The binder covers a largely helical surface on a bacterial Rrf2 family transcriptional regulator, where a strip of hydrophobic side chains runs alongside several charged ones. The binder has two helices, and the second makes most of the contacts.

Target: MQITREGDYGIRSVLYLARQPFKKISFVNEISEEYKIPRSFLAKILQKLVKAKLIRSYRGVKGGFSLAKQAREISMLDVIEAIEGKMCLNICLVDKKKCSFSKHCPVSPVWAAVQVKFTDMLKKMNFEDLARQK

Starting binder: SGRIIEQIKDILETRKEIKKLIKRIKNAIKKKSNKKTLKSLIQMLKMLIMILKFQIFYLKILIKNHKNA

In silico complex, binder last:
């Protein structure tokens, strides 16, 4: 499993906004130019972040956005799932019927544990901490 | 801080899990387990190593932020 290009751009977008004064309205051009995010991707990514209630959009302005909540309340997991959907390390974790070993699979419990460890790790990584870094 | 200590504990736990999984992979090779099982175990190892890399990255952030506070 890898973070996609869109996931990377989502993380950059939230990181940019987290580095601004709280509730400062930032425009698409600023986000695109400062963090090297192609404008062709940015509008869709920002809409997904708005739908997930991680950022807020403002009407009547050329694509103005700010964080919808404090940076410390936004985790890496929140952003990745807003862009890429629920984390799933293996199909067996999503739908046990599709895994031929699901009932007696010696590996399935290990995958479940790895997934929990991965999501827990991403939940602990908040954008207040991340924003203090360059 | 408490968050740094907790992060160190998480890293140590992940290292133990990696060591345990390596042992399982060695045993699976010795037993000539089917290729699907071995491939899955190796993929899990890759994921745990990636988790460890992220945990260490975040620990460095927490330590640096603590020094600047």
């Amino acid at each position: 499993m890898q973070i996609t290009r869109e996931g990377d751009y989502g993380i950059r977008s939230v990181l940019y906004l987290a580095r601004q004064p709280f509730k400062k309205i930032s425009f698409v051009n600023e986000i695109s130019e400062e963090y090297k995010i192609p404008r062709s991707f940015l509008a869709k990514i920002l809409q997904k972040l708005v739908k997930a209630k991680l950022i807020r959009s403002y009407r009547g302005v050329k694509g103005g956005f700010s964080l919808a909540k404090q940076a410390r309340e936004i985790s890496m997991l929140d952003v990745i799932e807003a862009i890429e959907g629920k984390m799933c390390l293996n199909i067996c974790l999503v739908d046990k019927k599709k895994c031929s070993f699901s009932k007696h699979c010696p590996v399935s419990p290990v995958w479940a544990a790895v997934q929990v460890k991965f999501t827990d790790m991403l939940k602990k990584m908040n954008f207040e901490d991340l924003a203090r870094q360059k | 801080s408490g968050r740094i200590i907790e992060q160190i504990k998480d890293i140590l736990e992940t290292r133990k899990e990696i060591k345990k999984l390596i042992k399982r992979i060695k045993n699976a090779i010795k037993k000539k387990s089917n290729k699907k099982t071995l491939k899955s175990l190796i993929q899990m190892l890759k994921m745990l190593i990636m988790i460890l890399k992220f945990q260490i990255f975040y620990l460095k952030i927490l330590i640096k932020n603590h020094k600047n506070a």

The structures and the gains or losses in binding are all computed, with no experiment to confirm them. Each candidate carries one or more swaps in the binder and is compared with the baseline, the best design up to that point.

## Position 3

What does Arg3Gln do at the start of the first helix? Predicted binding is weaker. The arginine forms a salt bridge with target Asp129, while glutamine offers only a hydrogen bond, so the lost charge pairing probably matters. Binder Glu6 also loses its salt bridge to target Lys124.

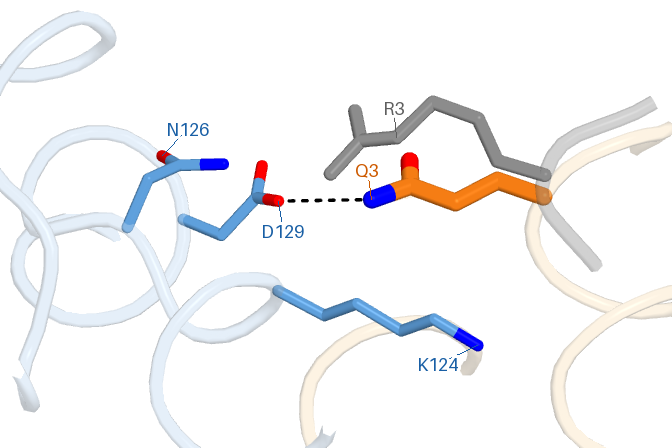
Arg3Gln near target Lys124 and Asp129, with the old side chain gray, the new one orange and target residues blue. Only one of the repeated predictions is pictured each time, with dashes for its possible hydrogen bonds; the description keeps to bonds found in a majority of the models.

## Position 64

How does Lys64Asn fare, late in the second helix? The predicted effect is neutral, and the baseline stays. Both side chains only graze target Gln133, so the lysine seems to have little to lose.

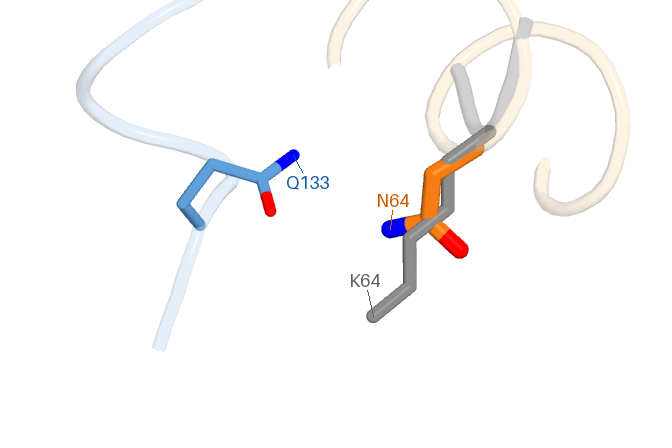
Lys64Asn beside target Gln133.

## Position 62

What follows from Leu62Gly in the same helix? It underperforms in silico. Leucine only brushes target Asp129, and glycine makes no lasting contact. That small loss hardly explains the result, but glycine tends to destabilize helices, which may be why more distant contacts with target Phe101 and Val107 disappear.

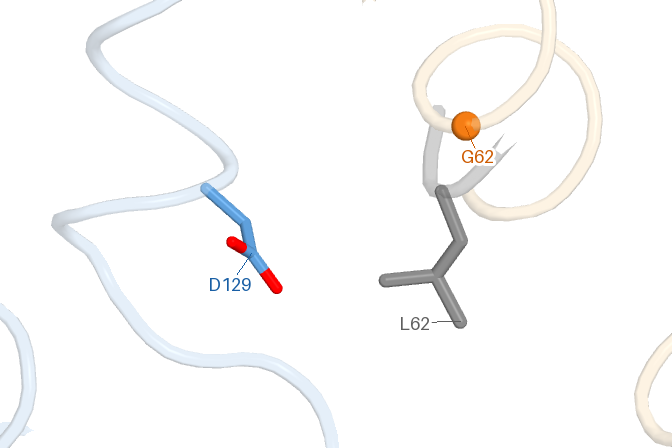
Leu62Gly beside target Asp129.

## Position 17

How does the charge reversal Glu17Arg play out in the first helix? It is computed to be unfavorable. Glutamate rests against target Lys117 and forms a salt bridge with it. Arginine puts a positive charge beside that lysine, probably turning attraction into repulsion.

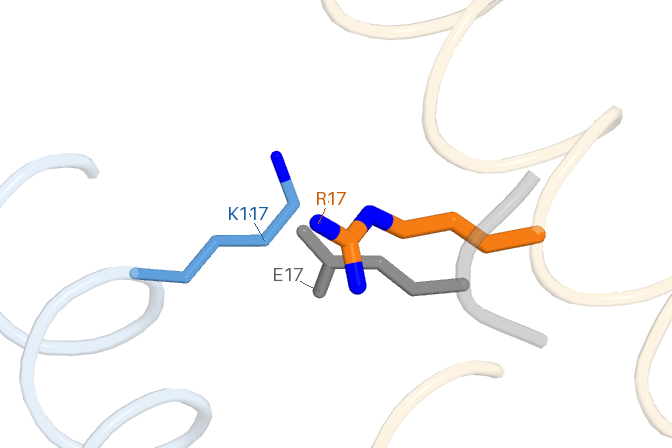
Glu17Arg beside target Lys117.

## Positions 17, 43 and 65

What about Glu17Ser + Gln43Glu + Asn65Phe? Predicted binding is much weaker. Serine gives up the salt bridge to target Lys117, and Glu43 loses the glutamine's contact with target Trp111. Phe65 still lies against target Arg132, but its ring cannot replace the asparagine's hydrogen bonds to target Gln133 and the Asp129 backbone. With three losses at once, no single swap can be blamed.

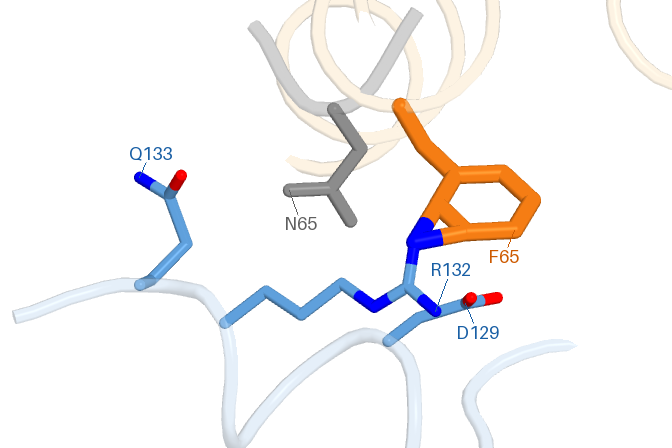
Asn65Phe with target Asp129, Arg132 and Gln133.

## Positions 13, 24 and 58

Where does Glu13Gln + Arg24Tyr + Tyr58Val lead? The predicted effect is strongly negative. No reliable bound arrangement emerges, so only the old contacts can be read. In the baseline, Glu13 pairs with target Lys117, Arg24 skims target Val110, and Tyr58 lies against target Lys124, Met125 and Asp129 while making hydrogen bonds there. The tyrosine has the most contacts to lose, but its role is not isolated.

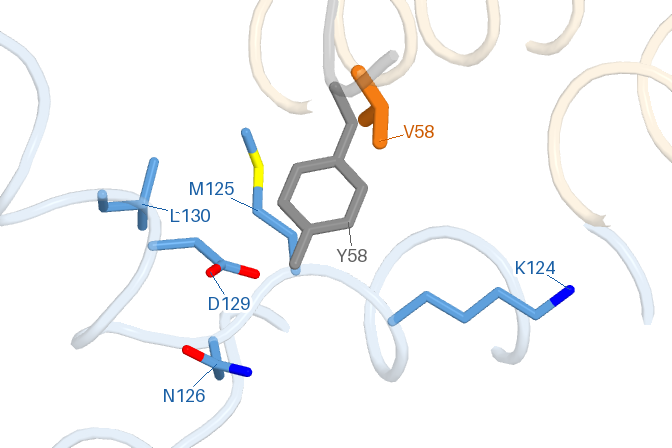
Tyr58Val with target Lys124, Met125 and Asp129.

## Positions 47, 54 and 64

And Met47Phe + Phe54Met + Lys64Asn, all in the second helix? This candidate outperforms in silico and becomes the baseline. Phe47 keeps the methionine's contacts with target Met1, Leu89 and Val114 and adds Phe118, plausibly filling this hydrophobic patch more fully. Met54 meets target Met121 as the phenylalanine did. Lys64Asn is neutral alone, which points toward the other two swaps without separating them.

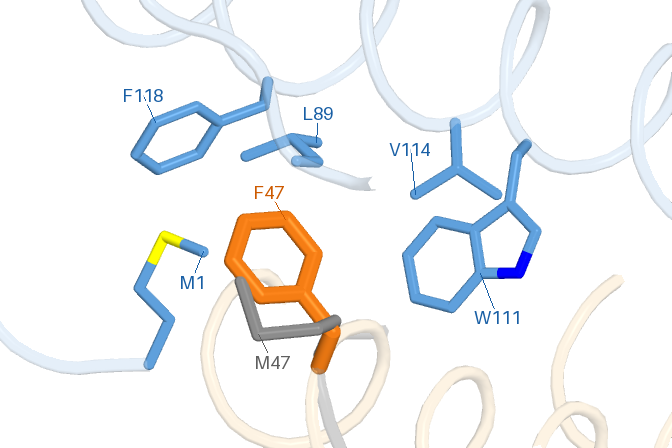
Met47Phe among target Met1, Leu89, Val114 and Phe118.

## Position 37

Does Thr37Ile matter, early in the second helix? Predicted binding is about the same, and the swap is dropped. Neither residue holds a contact with the target, so the added hydrophobic bulk apparently finds no partner.

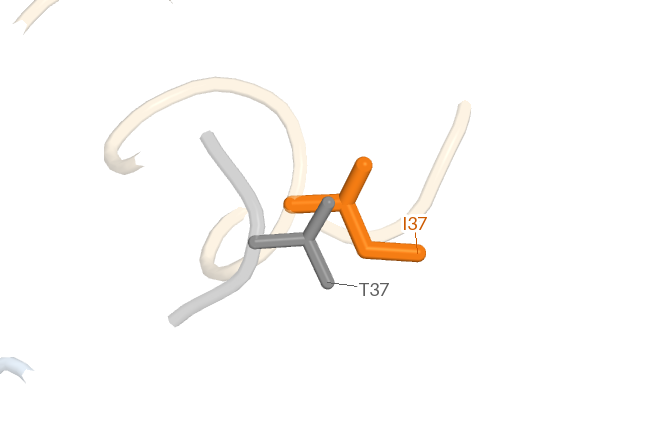
Thr37Ile, with no target residue close enough to be drawn.

## Positions 3, 24 and 58

What comes of Arg3Met + Arg24His + Tyr58Lys? It underperforms badly in silico. The binder sits differently, Met3 loses the salt bridge to target Asp129, and His24 has no lasting contact. Lys58 lies against target Met121 and Met125 but lacks the tyrosine's hydrogen bonds. Losing two links to Asp129 together may contribute, though the changed pose clouds any single explanation.

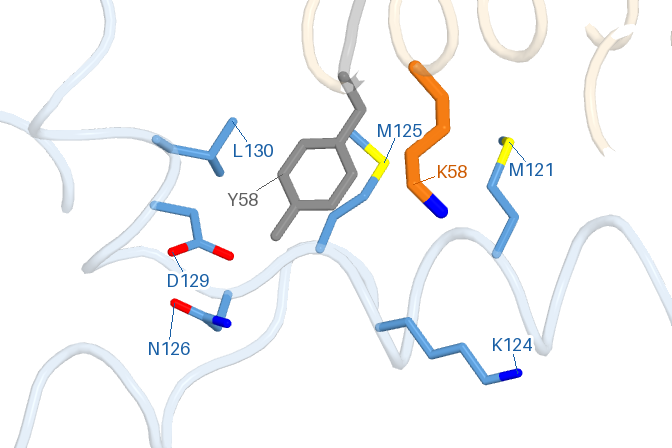
Tyr58Lys with target Met121, Lys124, Met125 and Asp129.

## Position 47

What happens with Phe47Ile alone? The computed outcome is a tie, and phenylalanine stays. Isoleucine keeps target Leu89 and Val114, and trades Met1 and Phe118 for Trp111. The patch seems to accept either hydrophobic shape, so the earlier gain cannot simply be credited to an aromatic ring.

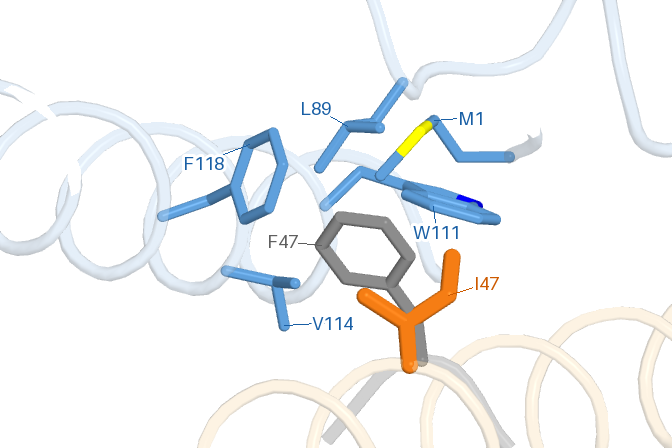
Phe47Ile among target Leu89, Trp111, Val114 and Phe118.

## Position 44

How does Met44Leu do, a helical turn away? Predicted binding holds level, and the baseline stays. Methionine lies against target Val110 and Trp111, and leucine adds Val107 and Val114. Touching more residues does not by itself bring a predicted gain.

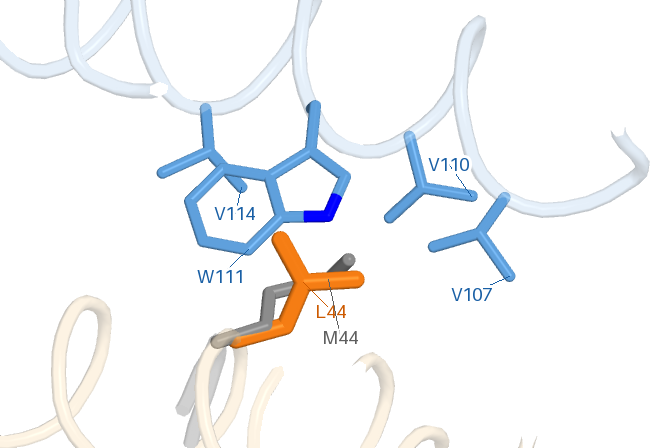
Met44Leu with target Val107, Val110, Trp111 and Val114.

## Position 44 again

And Met44Ala? The predicted effect is positive, and this becomes the baseline. Alanine touches only target Trp111, while binder Arg24 now settles against target Val110 and binder Asn64 gains a hydrogen bond to target Gln133. That bond also appears with leucine, so it is an unlikely explanation. A small, helix-favoring residue may let its neighbors seat better than methionine or leucine does.

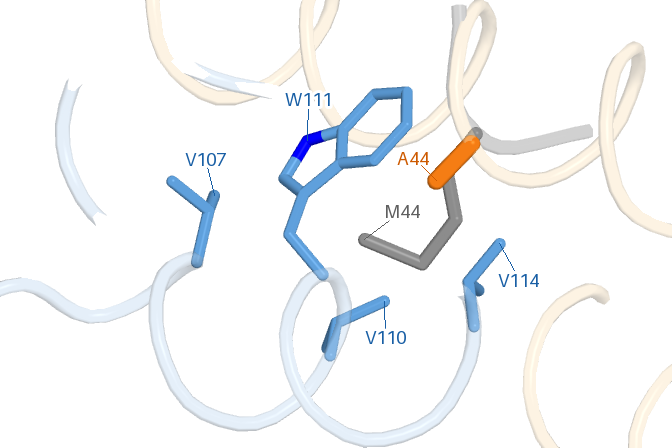
Met44Ala with target Val107, Val110, Trp111 and Val114.

## Positions 37, 47 and 51

What is the effect of Thr37Val + Phe47Ile + Ile51Tyr? It is computed to be highly unfavorable. Val37 gains target Phe101 and Pro106, while Ile47 loses target Met1 and Leu89. Tyr51 keeps target Lys117 and Phe118, adding Met121 and a hydrogen bond to the Lys117 backbone. These contacts do not explain so large a drop. Since isoleucine at 47 is tolerated on an earlier baseline, crowding by the tyrosine is one possibility.

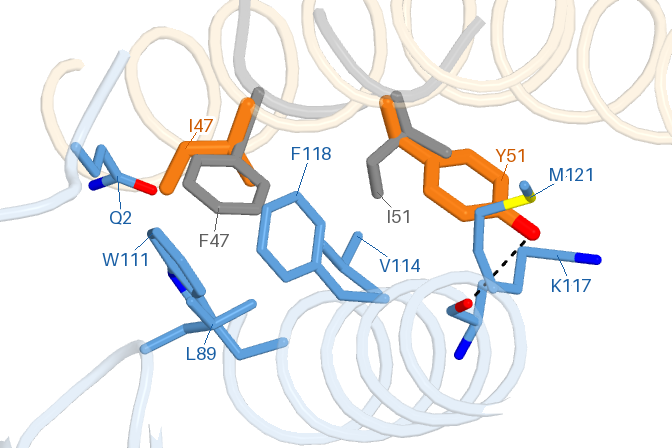
Phe47Ile + Ile51Tyr with target Leu89, Trp111, Val114, Lys117, Phe118 and Met121.

## Position 17 again

Does the shorter acid of Glu17Asp make a difference? Predicted binding hardly moves, so glutamate stays. In this baseline it only grazes target Lys117, whereas aspartate forms a salt bridge. Binder Asn64 meanwhile loses its hydrogen bond to target Gln133. The new bridge may be worth little, or the changes may cancel.

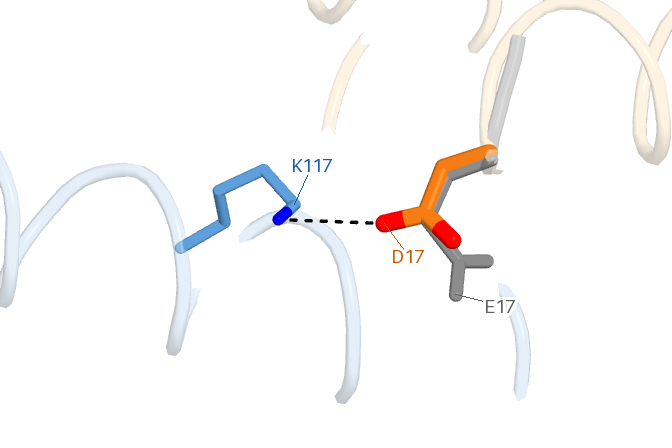
Glu17Asp beside target Lys117.

## Positions 17, 41 and 58

How does Glu17Ile + Leu41Arg + Tyr58Gly compare? It matches the baseline in silico and is not kept. Ile17 rests on target Lys117, while Arg41 gives up the leucine's packing on target Val107 and Val110. Glycine loses all of the tyrosine's contacts. New contacts from binder Thr37 to target Val107 and binder Phe57 to target Met125 may compensate. Tyr58 is thus not indispensable in the predictions, and its removal alone may not explain the two earlier large drops, both of which also involve Arg24.

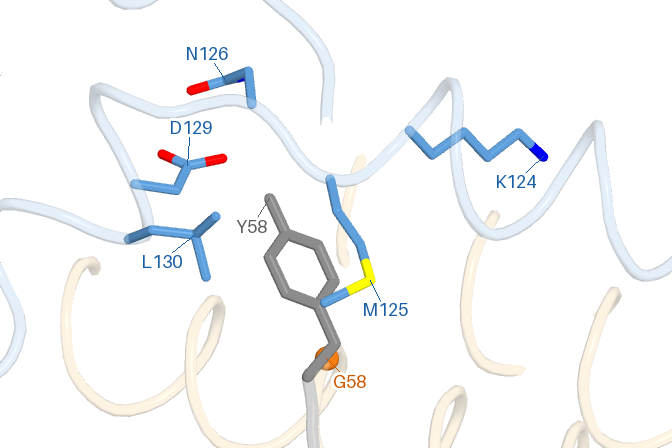
Tyr58Gly with target Lys124, Met125, Asp129 and Leu130.

## Positions 6, 13 and 43

What does Glu6Ala + Glu13Thr + Gln43Phe bring? The predicted effect is negligible, and the baseline stands. Neither residue at 6 holds a target contact here. Thr13 forms a hydrogen bond to target Lys117, which the glutamate only brushes, and Phe43 lies against target Trp111 as glutamine does. The ring offers no evident advantage in this combination.

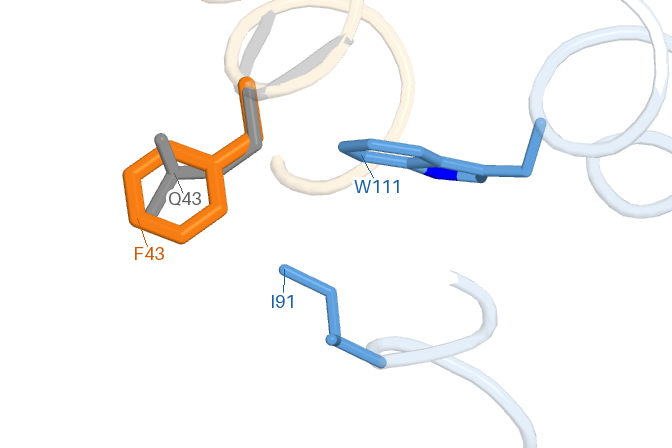
Gln43Phe with target Ile91 and Trp111.

## Position 13

What about Glu13Ile in the first helix? Predicted binding is essentially unchanged, and the swap is set aside. Both residues scarcely reach target Lys117, suggesting that this baseline does not depend on an acid here.

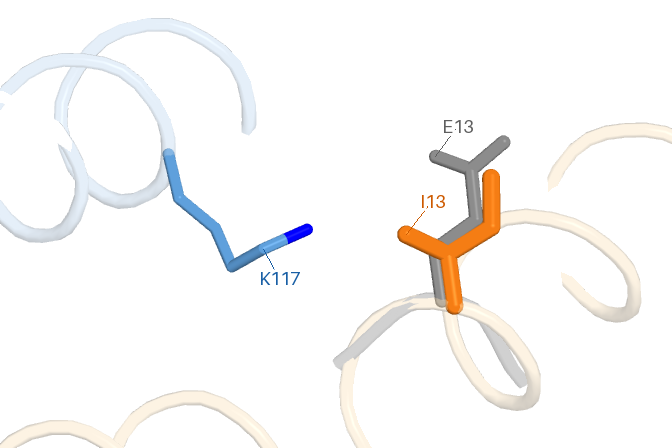
Glu13Ile beside target Lys117.

## Positions 10, 51 and 69

How does Asp10Ile + Ile51Ser + Ala69Trp turn out? Predicted binding is weaker. Ile10 touches target Lys124 but cannot keep the aspartate's salt bridge. Small, polar Ser51 hardly reaches target Lys117 and Phe118, where isoleucine packs. At the binder's tip, Trp69 gains contact with target Arg132, apparently too little to offset one or both losses.

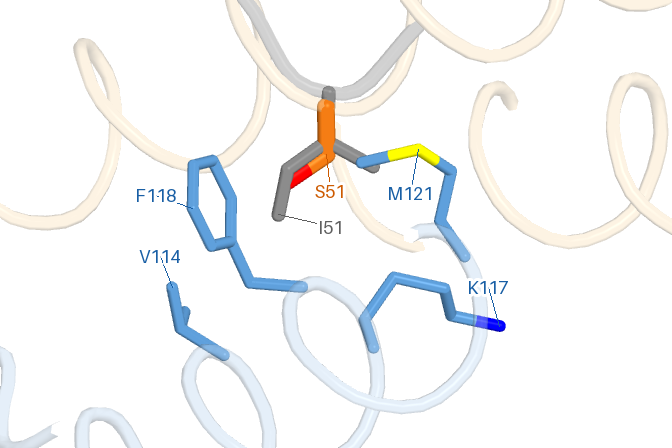
Ile51Ser with target Val114, Lys117, Phe118 and Met121.

## Positions 6, 34 and 50

Where does Glu6Tyr + Asn34Asp + Met50Ile land? It is computed to be neutral, leaving the baseline in place. Tyr6 finds no target partner, and Asp34, in the loop between the helices, just skims target Phe101. Ile50 loses the methionine's contact with target Phe118, which appears dispensable in this combination.

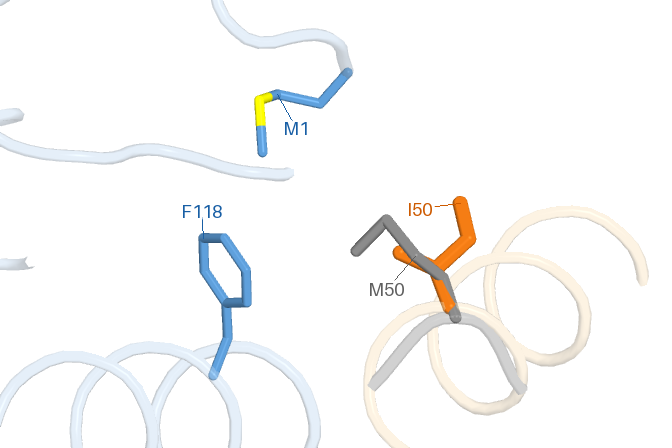
Met50Ile with target Met1 and Phe118.

## What this target wants

The best design overall carries Met44Ala + Met47Phe + Phe54Met + Lys64Asn. Its predicted binding is much stronger than the starting binder's, and its interface is modelled with confidence.

Final binder: SGRIIEQIKDILETRKEIKKLIKRIKNAIKKKSNKKTLKSLIQALKFLIMILKMQIFYLKILINNHKNA

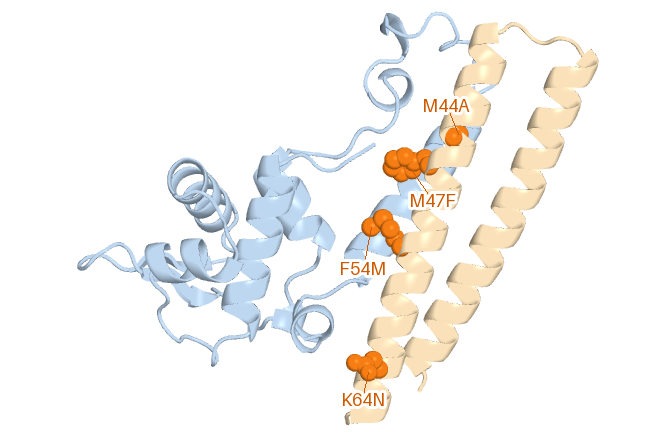
The final complex, with the target pale blue, the binder pale orange and side chains that differ from the start as orange spheres.

The predictions favor a hydrophobic face on the binder's second helix. Position 44, against target Trp111, does best with a small alanine. Position 47 takes phenylalanine or isoleucine beside target Leu89 and Val114, and Met54 covers target Phe118 and Met121. Between them, medium-sized Ile51 is the safest choice, since both tyrosine and serine appear in candidates with weaker predicted binding.

Around this face, the predictions favor complementary polar groups: binder Arg3 for target Asp129 and, less certainly, binder Asp10 for target Lys124 and binder Asn65 for the target backbone at Asp129 and Arg132. Binder Tyr58 makes extensive contacts, although one combination manages without it. Binder positions 6, 13, 37 and 64 appear tolerant.

The computed outcomes argue against a positive charge at binder position 17, facing target Lys117, against glycine at 62, and against giving up the charge at 3. They also caution against choosing a side chain just because it touches more of the target.